The target is a bacterial N-acetyltransferase of the GNAT family, possibly a single domain of a longer protein. Its binding site spans helices, strands and connecting loops, and the binder is an 89-residue miniprotein.

Target sequence: MKPIVPDTPPPPATDIRPLREAEIRAASALVRRVFAEFEAPDYAQEGIDVFHRFIAPEALTEQFRTGALMLWGAFRQDTLAGVAAVRNRSHISLLFVDASCHRQGIARALFSAVRDFCRTDPAVSRITVNSSPYAVEIYRRLGFTATDAERVTDGIRFTPMTYLL

Starting binder: MVRVRFNDRFAFEVYPNGGVTLVRVETNFSYYIARDADPEAVAEELRELASRSPDPETLDEQAELAERLAEEAGNPNFAEALRRFRERR

Co-folded model of the target and the binder:
């Protein structure tokens, strides 16, 4: 039996759900902040510019409207704490957690929602991601396996990884 | 949706609502093309990205389908960009 620490308040509940269109601007801002701190240092300026175009609020909103991206948020007391995005039902394009909320299982909870969504499509046999150097171990712990060596394309350093459904 | 792949690096996708994205194939990062973008500027960008297609007949067939989809879905600027792109290949 695990000891209880009475002076430690329980963590706030985390609500994982699909984003609404009105929430996409906040998601873009969260992703930009986390990217700048943890992932941008491994990118050349060209790659940073490519990523910034991808996460621009208008770009994400259009891809949301087309169904090209499905987006989830992790919410703590109505404050966005994390974002996941899946492109074309099988490729993780975003998995970002606010720095203040790291190590609280939010990335795993977001991935569980992604995985459950992808499983509803019998044509989808795997989930793929192009992991930054920072995130490789995070994805490995979630059950992803590298499918090729790290490479650099368009100023972006990444490792392709796969999760079998 | 219609995906038209230029080569091993670049593709574009046209969606039923008329939305268009450019895709960097290797990284899978993408961005939309604004519906009010200048058709000639878009066509020039497409020509630059489409250099040395390994399968020009399939590219031409898919681009024609994408043009019709864009027109029918209410994105005439992109349909015009594709017409200009195909004329100068």
């Amino acid at each position: 039996m695990k000891p209880i620490v009475p002076d430690t308040p329980p963590p706030p509940a985390t609500d994982i759900r699909p984003l609404r269109e009105a929430e996409i601007r906040a998601a873009s801002a969260l992703v930009r902040r986390v990217f700048a701190e943890f992932e941008a240092p491994d990118y050349a300026q060209e790659g940073i510019d490519v990523f910034h175009r991808f996460i621009a609020p208008e770009a994400l909103t259009e891809q949301f409207r087309t169904g090209a991206l499905m987006l989830w948020g992790a919410f703590r007391q109505d404050t966005l704490a994390g974002v996941a995005a899946v492109r074309n039902r099988s490729h993780i394009s975003l998995l970002f957690v606010d720095a203040s909320c790291h190590r609280q299982g939010i990335a795993r909870a977001l991935f569980s929602a992604v995985r459950d969504f992808c499983r509803t499509d019998p044509a989808v046999s795997r989930i793929t991601v192009n992991s930054s150097p920072y995130a490789v171990e995070i994805y490995r712990r979630l059950g992803f396996t590298a499918t090729d060596a790290e490479r650099v394309t368009d100023g972006i350093r990444f490792t392709p990884m796969t999760y079998l459904l | 949706m219609v995906r038209v792949r230029f080569n091993d690096r670049f593709a574009f996708e046209v969606y039923p609502n008329g939305g268009v994205t450019l895709v960097r194939v290797e990284t899978n990062f993408s961005y939309y093309i604004a519906r009010d973008a200048d058709p000639e500027a878009v066509a020039e960008e497409l020509r630059e990205l489409a250099s040395r297609s390994p399968d020009p007949e399939t590219l031409d067939e898919q681009a024609e389908l994408a043009e019709r989809l864009a027109e029918e879905a209410g994105n005439p600027n992109f349909a015009e960009a594709l017409r200009r792109f195909r004329e100068r290949r």

All structures here are modeled, and every effect on binding is a prediction drawn from them rather than a measurement.

At the start, the binder's strands and their loops form the interface. Its Phe29 lies against target Val50, Phe51, Phe54 and Ile156, surrounded by more polar contacts. Every edit is to the binder, and each variant is compared with the parent sequence, the best design so far.

For the variant with phenylalanine 6 to tyrosine, arginine 24 to histidine and tyrosine 32 to valine, predicted binding is worse. No reliable pose emerges. In the parent sequence, Arg24 forms a salt bridge with target Asp154, and Tyr32 rests on target Glu58, Ala59 and Glu62. Losing the charge or the ring could be responsible.

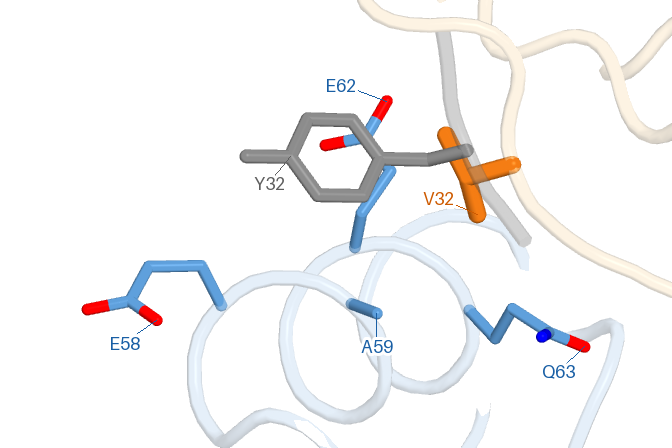
Tyrosine 32 to valine near target Glu58, Ala59, Glu62 and Gln63, with the old side chain gray, the new one orange and target residues blue. Throughout, dashed lines are the polar contacts of just the one model drawn; a bond that most other predictions lack is treated as absent in the text.

Changing asparagine 17 to aspartate, tyrosine 32 to phenylalanine and phenylalanine 85 to tryptophan leaves a stronger predicted binder. In its loop, Asp17 adds a hydrogen bond to its packing on target Thr66. Phe32 keeps a ring but now lies along target Glu62, Gln63 and Thr66, while Trp85 makes no lasting contact. The credit cannot be divided, and all three edits enter the parent sequence.

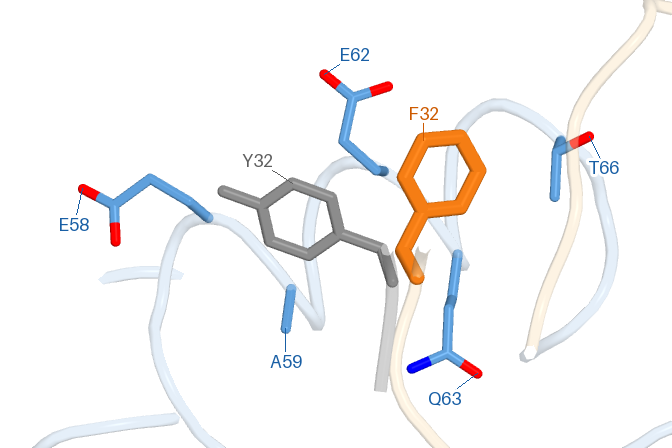
Tyrosine 32 to phenylalanine beside target Glu58, Ala59, Glu62, Gln63 and Thr66.

The variant with threonine 27 to serine, asparagine 28 to threonine and phenylalanine 32 to lysine shows far poorer predicted binding. Its placement is uncertain, but three contact points change at once. In the parent sequence, Thr27 packs against target Thr153 and Phe158, Asn28 hydrogen-bonds to target His91, and Phe32 covers part of a target helix.

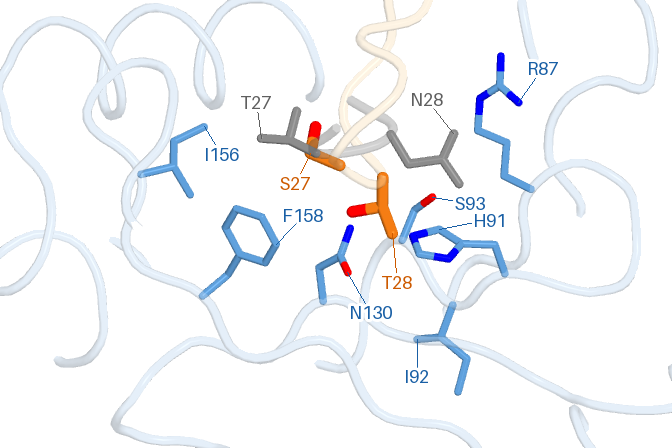
Threonine 27 to serine and asparagine 28 to threonine, overlaid on the earlier pose, near target Arg87, His91, Asn130 and Phe158.

Valine 23 to phenylalanine is predicted to lower affinity. Both side chains touch target Arg87 from the third strand, but the binder's Glu13 and Tyr15 lose hydrogen bonds to target Asn88, and Asp17 loses its bond to target Thr66. The bulkier ring probably nudges the sheet out of position.

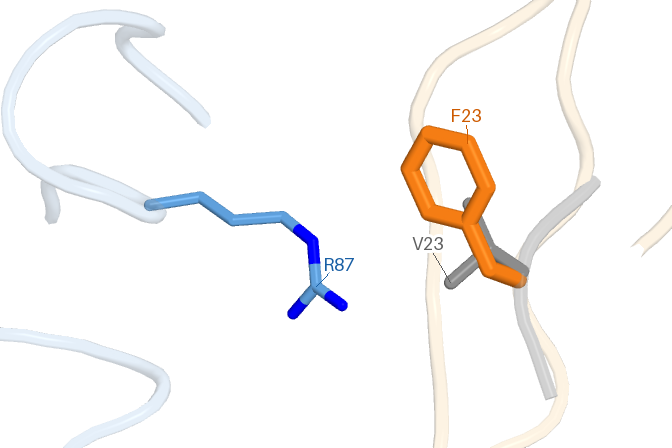
Valine 23 to phenylalanine beside target Arg87.

Once arginine 3 is changed to glutamine, the modeled interaction strengthens. Arg3, on the first strand, puts a positive charge close to target Arg87. Neutral Gln3 makes no stable contact, so the likely benefit is relief from repulsion. The binder's Asn28 also gains a backbone hydrogen bond to that arginine. Gln3 is kept.

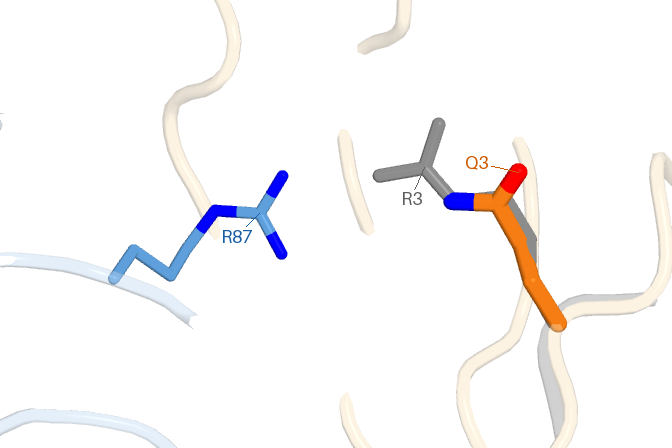
Arginine 3 to glutamine near target Arg87.

For the variant with glutamate 13 to threonine, aspartate 17 to glutamate and asparagine 28 to threonine, predicted binding is far worse. The model finds no dependable pose. Glu13 normally pairs with target Arg87, Asp17 bonds to target Thr66, and Asn28 bonds to target Arg87 and His91. Such contacts depend on reach as well as chemistry, and all three side chains change length or shape.

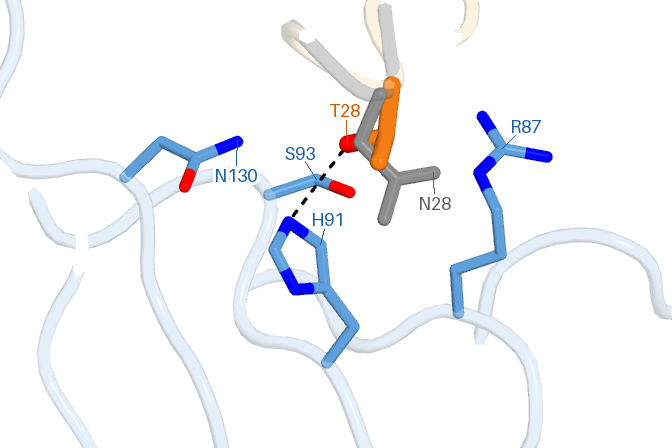
Asparagine 28 to threonine near target Arg87, His91, Ser93 and Asn130.

Aspartate 55 to glutamate leaves a stronger predicted binder. Neither version of this loop residue holds a contact with the target. Elsewhere, the binder's Tyr31 gains packing on target Phe54 and Ser30 gains a backbone hydrogen bond to target Gln63, while other contacts lapse. The cause is unclear, but Glu55 joins the parent sequence.

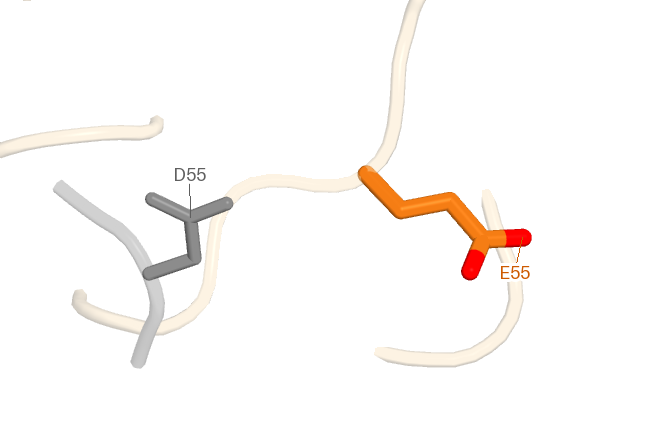
Aspartate 55 to glutamate, with the old binder overlaid on the new pose and no target residue near enough to draw.

The variant with glutamine 3 to arginine, valine 23 to phenylalanine and alanine 70 to leucine shows poorer predicted binding. Leu70 lies off the interface. Arg3 restores the like charge near target Arg87, and with Phe23 present the hydrogen bonds to target Asn88 disappear again, in line with the earlier single edits.

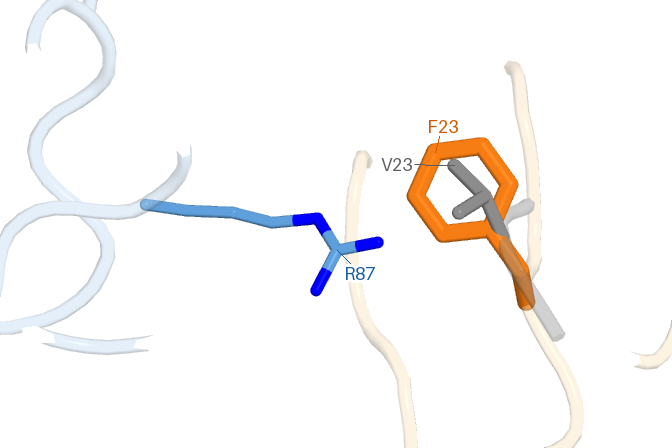
Valine 23 to phenylalanine next to target Arg87.

The combination of arginine 24 to asparagine, glutamate 55 to serine and glutamate 71 to arginine is predicted to roughly preserve affinity. Asn24 replaces the salt bridge to target Asp154 with a hydrogen bond, and the binder's Arg9 picks up a salt bridge there, perhaps compensating. The other two positions make no steady contact. The parent sequence stands.

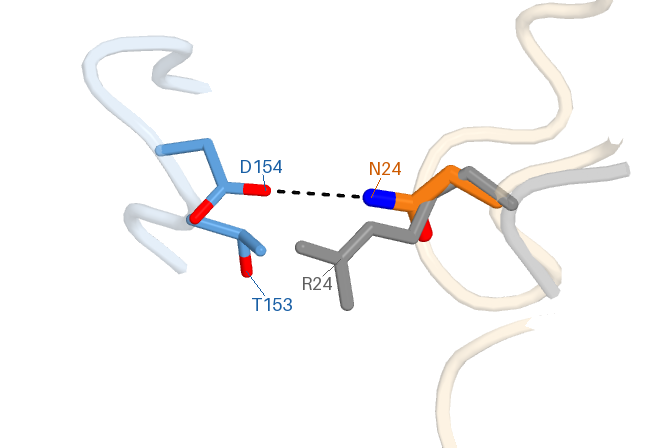
Arginine 24 to asparagine beside target Thr153 and Asp154.

Once threonine 27 to glutamine, tyrosine 31 to phenylalanine and arginine 35 to glutamine are introduced, the modeled interaction weakens sharply. Gln27 touches target Ile156 but gives up threonine's backbone hydrogen bond to target Asn130 and its packing on target Thr153 and Phe158. Gln35 cannot keep the salt bridge with target Glu62. Phe31 still packs on target Arg53 and Phe54, so the other edits are likelier causes.

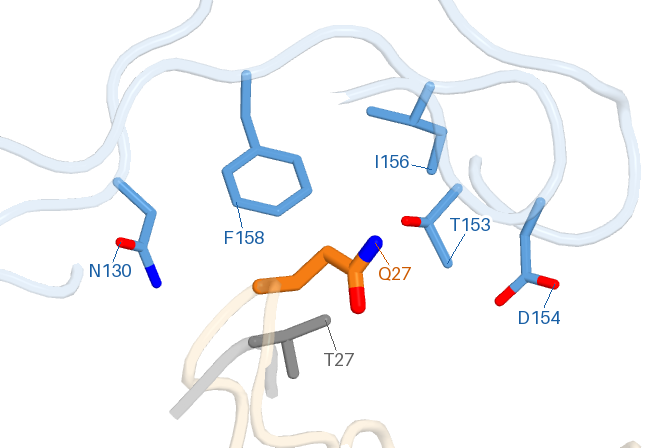
Threonine 27 to glutamine among target Asn130, Thr153, Asp154, Ile156 and Phe158.

For the variant with tyrosine 31 to phenylalanine, aspartate 36 to glutamate and proline 56 to alanine, predicted binding is far better. Only position 31 touches the target, packing on Arg53 and Phe54 as before. Dropping the hydroxyl may suit this partly nonpolar patch, but the contacts do not explain so large a gain, and the other edits may contribute. All three are carried forward.

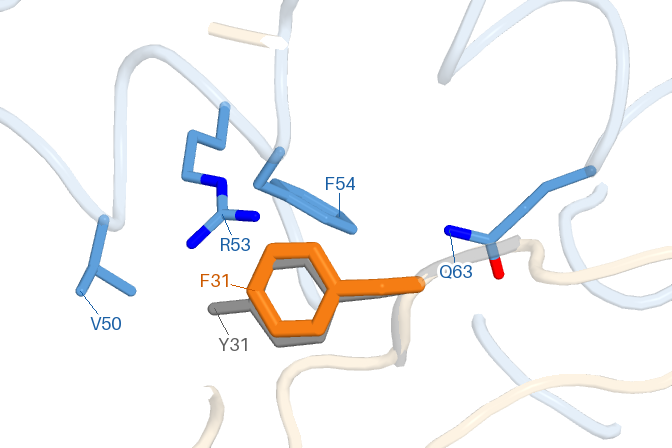
Tyrosine 31 to phenylalanine near target Val50, Arg53, Phe54 and Gln63.

Changing phenylalanine 12 to leucine, arginine 24 to asparagine and phenylalanine 31 to tyrosine leaves a weaker predicted binder. The restored hydroxyl bonds to the backbone of target Val50, so an added hydrogen bond does not guarantee a gain. Asn24 again trades away its position's salt bridge, and Asn28 loses its bond to target His91. Leu12 makes no contact but could alter the binder's own packing.

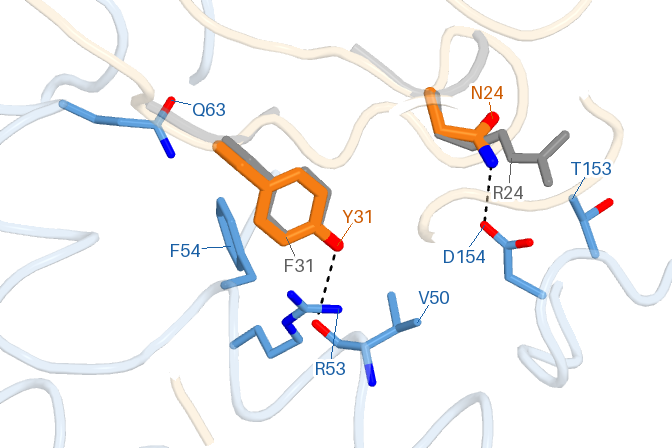
Phenylalanine 31 to tyrosine and arginine 24 to asparagine, with target Val50, Arg53, Phe54, Thr153 and Asp154.

The variant with valine 23 to phenylalanine, leucine 65 to valine and alanine 66 to leucine shows far poorer predicted binding. Phe23 packs on target Arg87, which valine only grazes, yet Glu13 loses its bond to target Asn88 and Asn28 its backbone bond to target Arg87. The two helix edits lie off the interface and might disturb the fold.

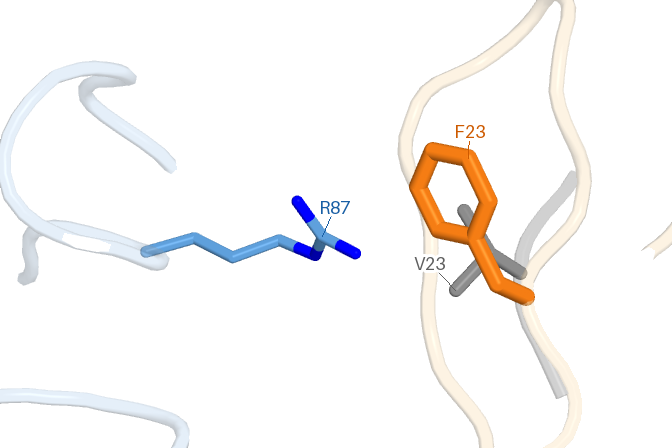
Valine 23 to phenylalanine against target Arg87.

The combination of aspartate 17 to asparagine, arginine 24 to asparagine and tryptophan 85 to leucine is predicted to lower affinity. Asn17 still hydrogen-bonds, now to the backbone of target Arg65 and Thr66, while Asn24 forgoes the salt bridge. In the parent sequence, Trp85 has come to pack on target Arg53, and leucine retains only the backbone bond there. Any of these may contribute.

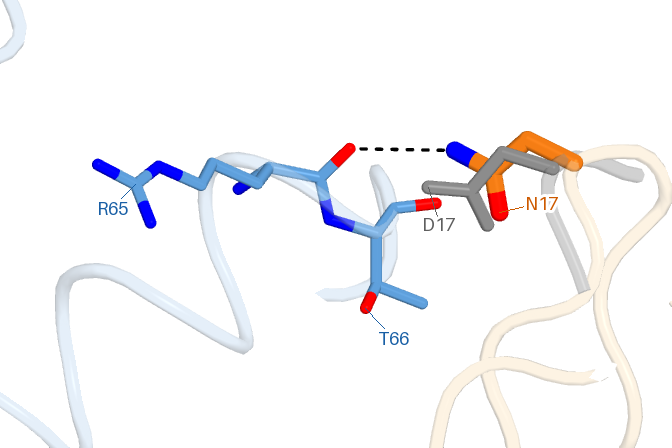
Aspartate 17 to asparagine beside target Arg65 and Thr66.

Once asparagine 28 is changed to histidine, the modeled interaction weakens greatly. His28 keeps the bonds to target Arg87 and still touches target His91, but no longer hydrogen-bonds to it. The binder's Arg35 also loses its salt bridge with target Glu62. A compact amide seems to fit here in a way the ring cannot.

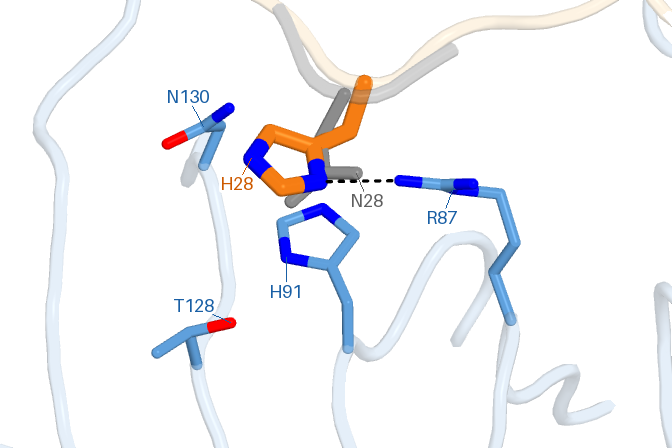
Asparagine 28 to histidine among target Arg87, His91, Thr128 and Asn130.

The best design overall carries Gln3, Asp17, Phe31, Phe32, Glu36, Glu55, Ala56 and Trp85. It is predicted to bind far better than the starting binder, with a confidently modeled interface.

Final binder: MVQVRFNDRFAFEVYPDGGVTLVRVETNFSFFIAREADPEAVAEELRELASRSPEAETLDEQAELAERLAEEAGNPNFAEALRRWRERR

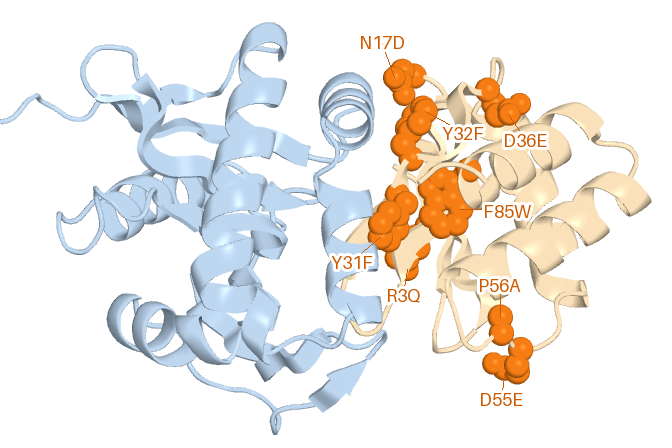
The final complex, with the target pale blue, the binder pale orange and side chains that differ from the start shown as orange spheres.

Against this target, the predictions favor a binder sheet with aromatic packing framed by well-placed polar groups. The binder's Phe29 and Phe31 cover the patch around target Phe54, and Phe32 lies on target Glu62 and Thr66. Around target Arg87, the favored binder residues are an acidic Glu13, a neutral residue at 3, a small valine at 23 and asparagine at 28, which also bonds to target His91.

With less certainty, since they were edited only in groups, the predictions favor Thr27 by target Asn130 and Thr153, Asp17 by target Thr66, and Arg24 and Arg35 opposite target Asp154 and Glu62, although Asn24 is tolerated in one variant. The clearest things to avoid in the binder are a positive charge at 3, a bulky ring at 23 and replacing Asn28.